Substitutions in a nanobody against a bacterial glyoxalase/bleomycin resistance/dioxygenase family protein

Target sequence: MLHIAYVNVFVRDLDRATVFYRDALGLQPQYASPEHGYASFAAGGVRLGIAVPGPEQSELVGRHTGVGLEVADLEAAYERLSGLGAHFAMPPTRQPWGGFMAMVADPDGNVFYLEQVAVERS

Starting nanobody (VHH): DVQLVESGGGLVQAGGSLRLSCAASGFSIDKSAVYWGRQAPGKGREWVSGINPAFDKAAYASSVKGRFTISRDNAKNTLYLQMNNLKPEDTALYYCAKPRSDSTKVVDDYDYDYWGQGTQVTVSS

Computed backbone of the complex, before any changes:
């Protein structure tokens, strides 16, 4: 049986990118191997990895990842992430199919969706 | 333990200047995003200015751009806010803050971050 164990995103500078995933997104660091250009973060039970590619694979940096990250309050997330310096390729926007979404970029131009979802009260 | 201790607030006339300090412990200020926020009486918290090592430049709220300058002294692990040409509208409790990094979900609320106790700035007309 197959399942998604991790998603890797390619970055130019591991230390700089780490600050985005750790501090701007707020994700818990799990593992770091600076000598191999790799670090990972907890993202809702999936490992979100960041990796520095070899020179021949530099084209992998700065892509739309296709990954969606959930938030409870997208406008608040937008304000906070913008204040922490993040660039938004698309501000919070209601989509034709009803989703309320934004696109946020890491320092190397890797783009994620942020989507507002209902918050379970607890 | 993350701790943030603000100082340097006070009473100043409009047009005056103040420099706020934020002594940080429990993390290295040069390797983390850090920012200043403020809260005026009866209002919510407002982001003011931040430094994020992930990006090249300090950022400022439009209401303070050109008047306030954020900086840090990495050797002292201290964040500063130089506030020039102060206005009565700048009257607020000023806090420094550090993003949390212990979530498995994107943090979407400033209240989730670590905050100091604040230092009061009062600008008289």

The site on this glyoxalase-family protein centres on two helical stretches, target Val19 to Leu25 and Ala77 to Leu84, with their neighbouring loops and strands. The nanobody's CDR1 meets target Arg22 and Asp23, while CDR2 covers a hydrophobic patch formed by target Val19, Phe20 and Leu84. CDR3 runs along the backbone near target Gly26 and reaches across to Val71 and Arg80.

Numbering is sequential along each chain and follows no antibody scheme, and every substitution is in the nanobody. All structures are predicted, and the binding outcomes are inferred from them without any measurement. Each design is built on the current lead and compared with it, beginning with the starting sequence.

1. Phe55→Tyr changes a CDR2 residue that rests against target Phe20, Leu84, Gly85, Ala86 and Pro107. Predicted affinity increases, and this becomes the current lead. Tyrosine keeps those contacts except for Leu84 and gains no hydrogen bond, so the contacts do not explain the improvement.

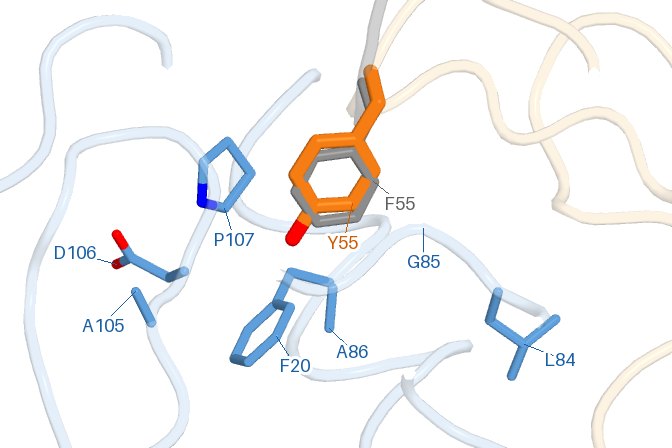
Phe55→Tyr near target Phe20, Leu84 and Pro107, with the old side chain gray, the new one orange and target residues blue. Only one of the repeated predictions is pictured each time, with dashes for its possible hydrogen bonds; the discussion ignores those that don't recur across predictions.

2. Val106→Trp/Tyr110→Trp alters CDR3, where Val106 sits against target Leu25, Leu69 and Val71. Tyr110 lies on target Glu79 and Arg80 and hydrogen bonds to the Glu79 backbone. The design ranks far worse. Trp106 touches target Glu70 and Val71, Trp110 keeps only Arg80, and binder Ser103 loses its backbone bonds to target Gly26 and Gln28. The larger rings probably displace the loop, though either could be responsible.

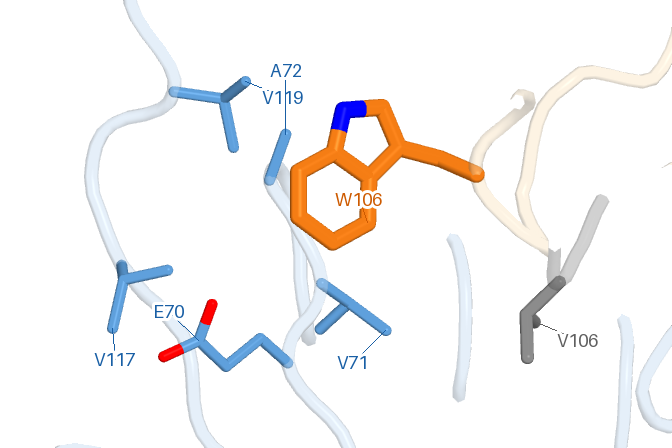
Val106→Trp near target Glu70 and Val71, with the old binder laid onto the new pose.

3. Asp108→Tyr replaces a CDR3 residue that touches target Val71 and Ala77 and hydrogen bonds to the backbone of Ala72, Asp73 and Ala77. Predicted affinity decreases sharply, and no reliable binding pose emerges. A long, rigid phenol may be too large for a place so close to the target backbone.

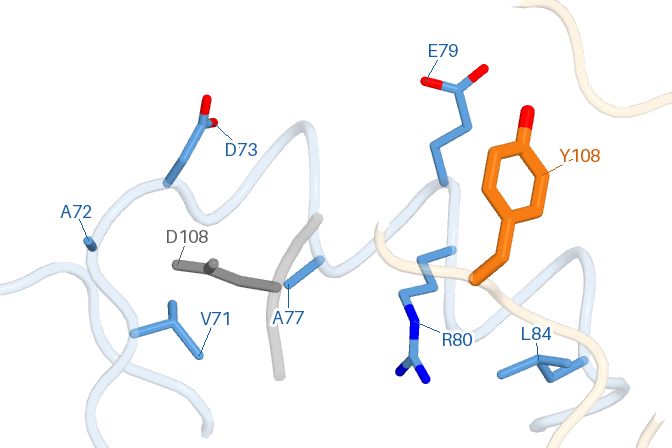
Asp108→Tyr laid onto the earlier pose, near target Val71, Ala72, Asp73 and Ala77.

4. Tyr35→Thr/Ser103→Arg spans CDR1 and CDR3. Tyr35 contacts target Leu84, and Ser103 pairs backbone to backbone with target Gly26 and Gln28. This design ranks far worse, and its placement on the target is uncertain. Threonine may fall short of Leu84, or arginine may disturb the backbone pairing, but the effects cannot be separated.

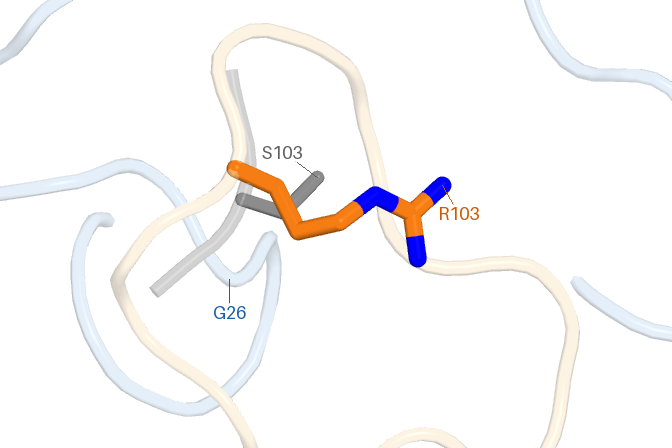
Ser103→Arg beside target Gly26.

5. Asn52→Lys changes a CDR2 residue that lies against target Leu84 and hydrogen bonds to its backbone. The result is a large decrease in predicted affinity, with no dependable model of the complex. A plausible cause is the cost of burying a charged amine in a mostly hydrophobic patch.

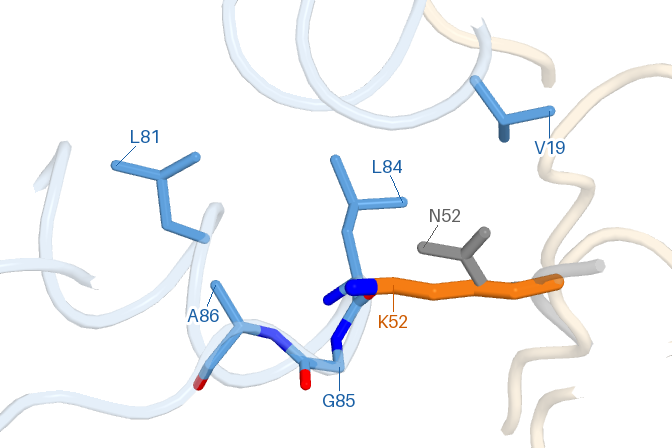
Asn52→Lys laid onto the earlier pose, near target Val19, Leu84 and Gly85.

6. Asp102→Ser/Asp108→Met removes two CDR3 acids. Asp102 only grazes target Gly26 and Gln28, whereas Asp108 bonds to the backbone of target Ala72, Asp73 and Ala77. The pair ranks worse. Ser102 makes backbone bonds to target Gly26 and Gln28, while binder Ser103 loses its bond to Gly26. Met108 trades the aspartate's hydrogen bonds for packing against target Leu25, Ala77, Arg80 and Leu81. That may be a poor exchange, although the shifted backbone pairing could also contribute.

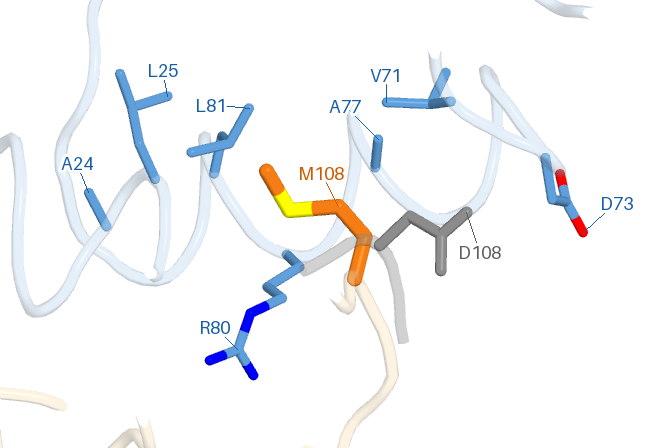
Asp108→Met among target Leu25, Ala77, Arg80 and Leu81.

7. Ser32→His/Asp109→Ser changes a CDR1 serine that hydrogen bonds to target Asp23 and a CDR3 aspartate that hardly reaches target Arg80. The design ranks better, and both substitutions join Tyr55 in the current lead. His32 lies against target Arg22 and hydrogen bonds to it, while Ser109 remains peripheral. The histidine's combined polar and packing contact offers an explanation, but removing the charge at 109 may matter too.

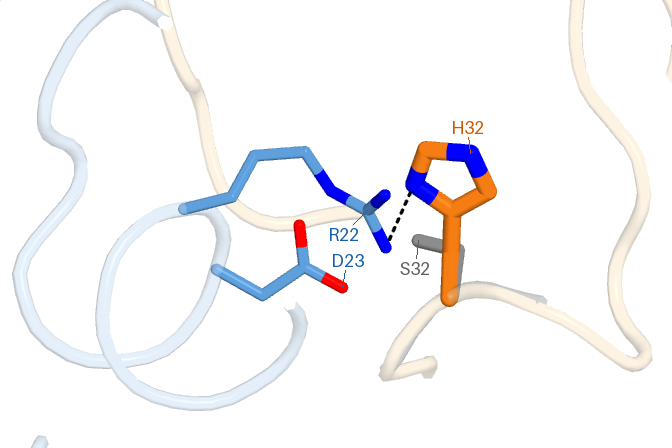
Ser32→His beside target Arg22 and Asp23.

8. Gly50→Ser/Asn52→Val lies within CDR2. Gly50 has no consistent target contact, and Asn52 touches target Leu84 and bonds to its backbone. Predicted affinity increases, so both are carried forward. Ser50 adds a hydrogen bond to the backbone of target Gly83, and Val52 stays against Leu84 without the old bond. The pair seems to divide the work well, with a small polar group meeting backbone and a compact hydrophobe meeting leucine.

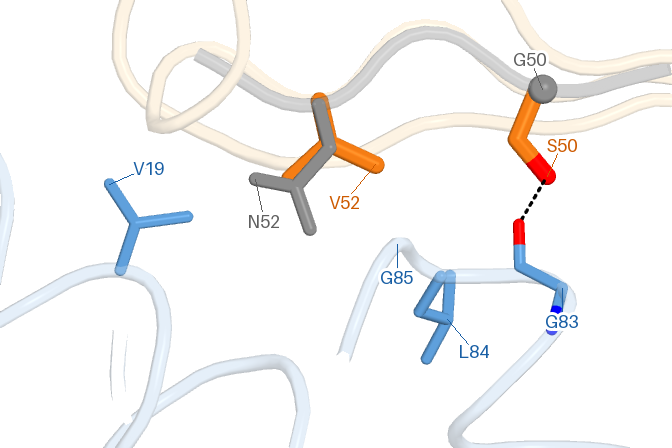
Gly50→Ser/Asn52→Val near target Val19, Gly83, Leu84 and Gly85.

9. Asp108→His returns to the CDR3 aspartate bonded to the backbone of target Ala72, Asp73 and Ala77. Predicted affinity is essentially unchanged, and the current lead keeps aspartate. His108 touches target Asp73 and Ala77 and retains the backbone bond to Ala77, while binder His32 loses its bond to target Arg22 and contacts Asp23. A negative charge at 108 therefore appears dispensable, perhaps as long as the residue lets the loop stay seated at target Ala77.

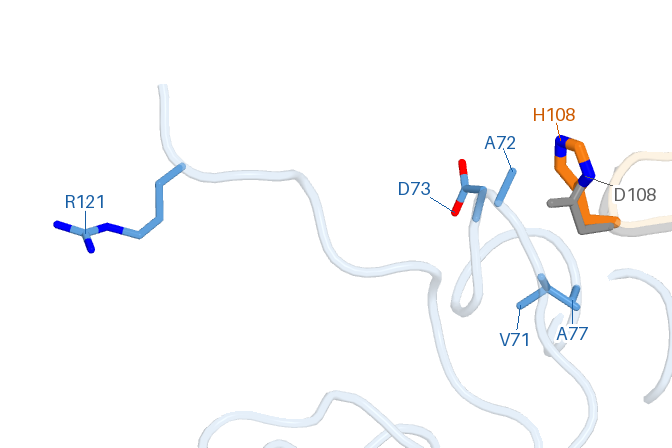
Asp108→His near target Val71, Ala72, Asp73 and Ala77.

10. Ser50→Leu/Ser103→Thr replaces the CDR2 serine bonded to target Gly83 and the CDR3 serine paired with target Gly26 and Gln28. It ranks far worse than the current lead, and the prediction cannot place the binder with confidence. Leucine has no hydroxyl to offer and needs more room, while threonine's branching might strain the CDR3 backbone. Either could account for the loss.

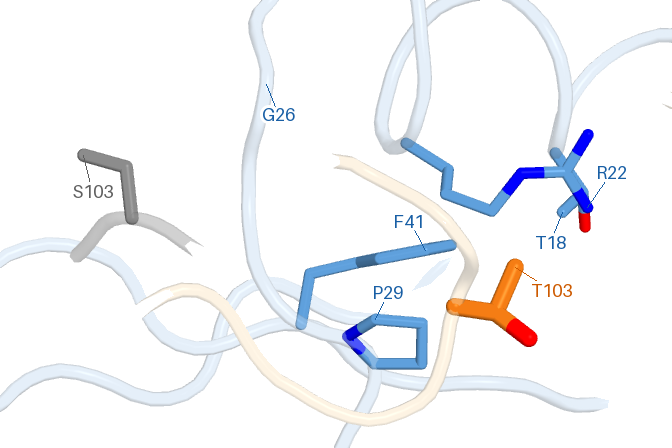
Ser103→Thr laid onto the earlier pose, near target Arg22, Gly26 and Pro29.

11. Lys31→Leu/Val52→Trp involves a CDR1 residue whose backbone bonds to target Arg22 and the CDR2 valine on target Leu84. Predicted affinity decreases. Leu31 keeps the backbone bond, and Trp52 spreads over target Val19, Phe20, Ala24, Leu84 and Gly85, bonding to the Leu84 backbone. However, binder Ala54 loses target Val19, and binder Tyr55 loses target Gly85. The indole may gain its contacts at its neighbours' expense, though an effect of losing Lys31 cannot be excluded.

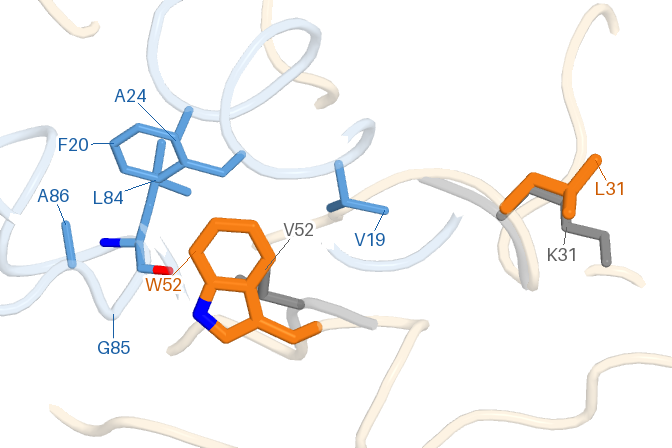
Lys31→Leu/Val52→Trp with target Val19, Phe20, Ala24 and Leu84.

12. Ala54→Trp/Asp108→Lys changes a CDR2 alanine that touches target Arg16 and Val19, together with the CDR3 aspartate at target Ala72, Asp73 and Ala77. Predicted affinity decreases steeply. Trp54 makes broad contact, including target Phe20, Leu84 and Pro107, but binder Tyr55 comes away from target Gly85 and Pro107. Lys108 loses the hydrogen bonds and only brushes the target. Crowding in CDR2 and a lost CDR3 anchor are both plausible causes.

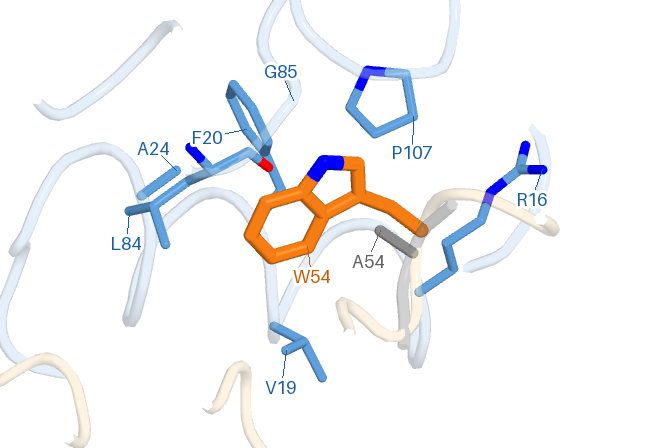
Ala54→Trp among target Arg16, Val19, Phe20, Leu84 and Pro107.

13. Tyr55→Val/Thr104→Tyr alters the CDR2 ring now resting on target Gly85 and Pro107, and a CDR3 threonine that touches target Ala42 and pairs with the Gly44 backbone. The design ranks worse. Val55 makes no lasting contact, and Tyr104 touches target Gly44 without the backbone bond. Binder Ser103 also loses its bond to target Gly26. Valine is probably too short to stand in for the ring, and the tyrosine may separately unsettle CDR3.

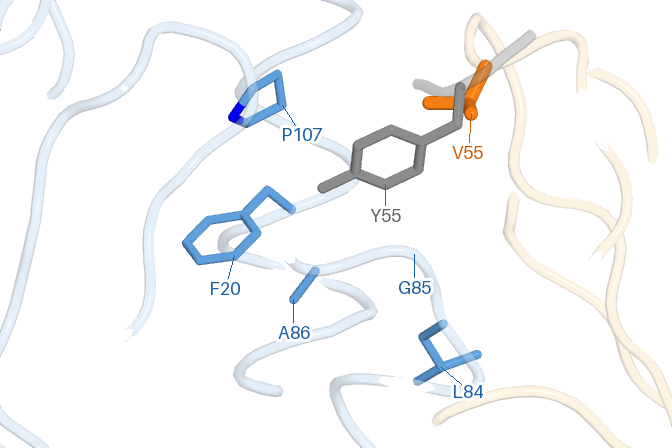
Tyr55→Val near target Phe20, Gly85, Ala86 and Pro107.

14. Val107→Ala/Ser109→Asp shortens one CDR3 residue and restores the starting residue at another. Val107 rests on target Gly26 and Arg80, with its backbone bonded to Leu25 and Arg80, while Ser109 scarcely meets Arg80. A decrease in predicted affinity follows. Ala107 retains only the bond to target Leu25, and Asp109 stays marginal. Lost valine packing is a likely cause, although the returning charge could share in it.

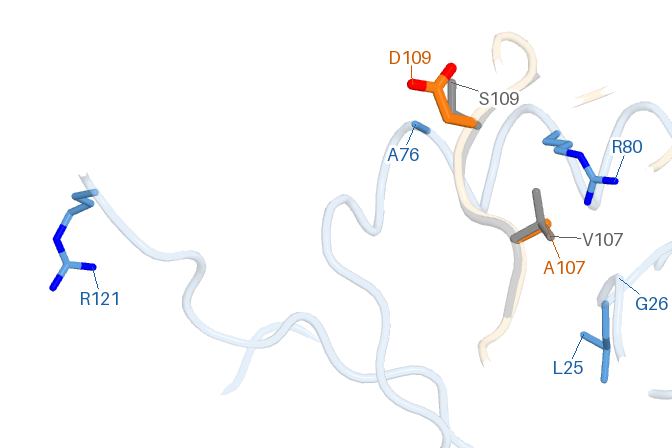
Val107→Ala/Ser109→Asp near target Leu25, Gly26 and Arg80.

15. Ala33→His/Asp113→Arg changes a CDR1 alanine held against target Asp23 by packing and a backbone bond, and the CDR3 aspartate that forms a salt bridge with target Arg80. This combination ranks far worse and yields no trustworthy pose. Arginine would turn the salt bridge into a like-charge pairing, and histidine may not fit where the methyl group sits. Neither effect is tested alone.

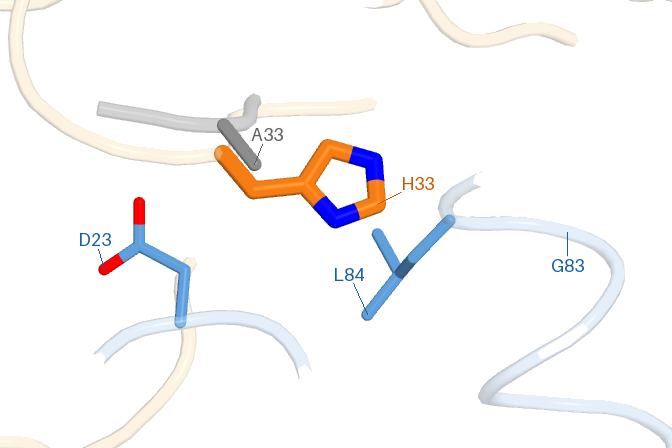
Ala33→His laid onto the earlier pose, near target Asp23, Gly83 and Leu84.

16. Ala54→Arg/Ser109→Arg replaces the CDR2 alanine on target Arg16 and Val19 and the CDR3 serine at the fringe of target Arg80. It ranks about level with the current lead and is not carried forward. Arg54 forms salt bridges with target Asp13 and Asp15 and still touches Arg16, while Arg109 bridges to target Asp73. Exposed salt bridges often give little net benefit, and here they may be offset by position 54 leaving target Val19 and binder Thr104 leaving target Ala42.

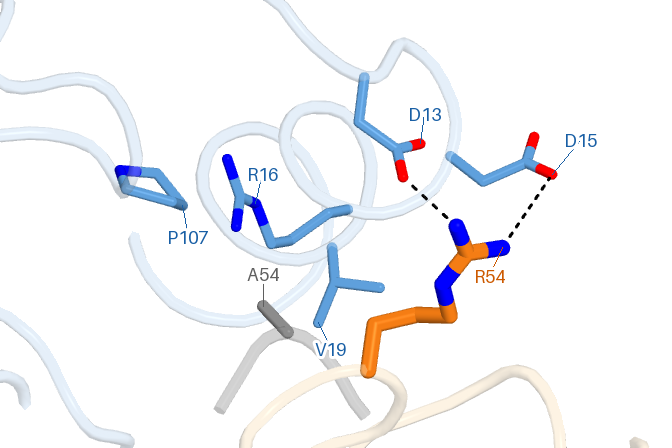
Ala54→Arg near target Asp13, Asp15, Arg16 and Val19.

The best of the series is design 8, which carries Ser32→His/Gly50→Ser/Asn52→Val/Phe55→Tyr/Asp109→Ser. It ranks far better than the start, and its interface is predicted with confidence.

Final sequence: DVQLVESGGGLVQAGGSLRLSCAASGFSIDKHAVYWGRQAPGKGREWVSSIVPAYDKAAYASSVKGRFTISRDNAKNTLYLQMNNLKPEDTALYYCAKPRSDSTKVVDSYDYDYWGQGTQVTVSS

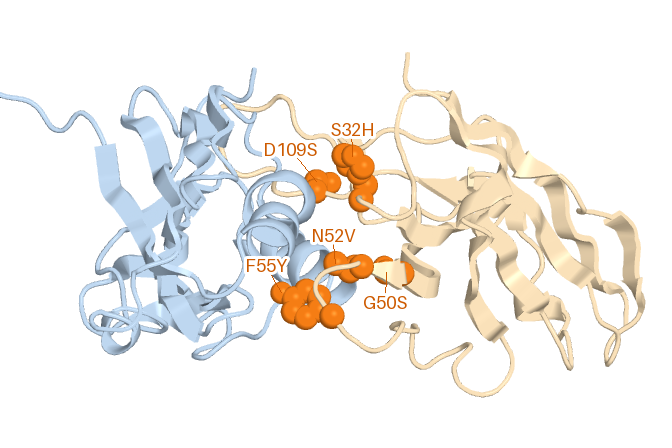
The whole final complex, with the target pale blue, the binder pale orange and the side chains that differ from the start as orange spheres.

For this target, the predictions favor a compact CDR2 around target Val19, Gly83 and Leu84. That means a small hydrogen bond donor at binder position 50 paired with valine at 52, and an aromatic ring at 55, preferably tyrosine. Alanine suffices at 54. In CDR1, the favored arrangement has histidine at 32 against target Arg22 (introduced together with serine at 109), alanine at 33 against target Asp23, and tyrosine at 35 on target Leu84.

In CDR3, they favor preserving the backbone pairing of binder Ser103, Thr104 and Val107, with valine-sized hydrophobes at 106 and 107, and binder Tyr110 and Asp113 engaging target Arg80. Position 108 does best with aspartate or histidine, both of which keep the backbone bond to target Ala77.

The clearest things to avoid are lysine at 52 and tyrosine at 108, each tested alone. Paired substitutions also argue, less directly, against tryptophan at 52, 54, 106 or 110, larger residues at 33, 50, 103 or 104, smaller ones at 35, 55 or 107, long flexible chains at 108, and charge reversal at 113. Extra contacts from a large side chain do not raise predicted affinity in these designs when existing packing and backbone bonds are lost alongside them.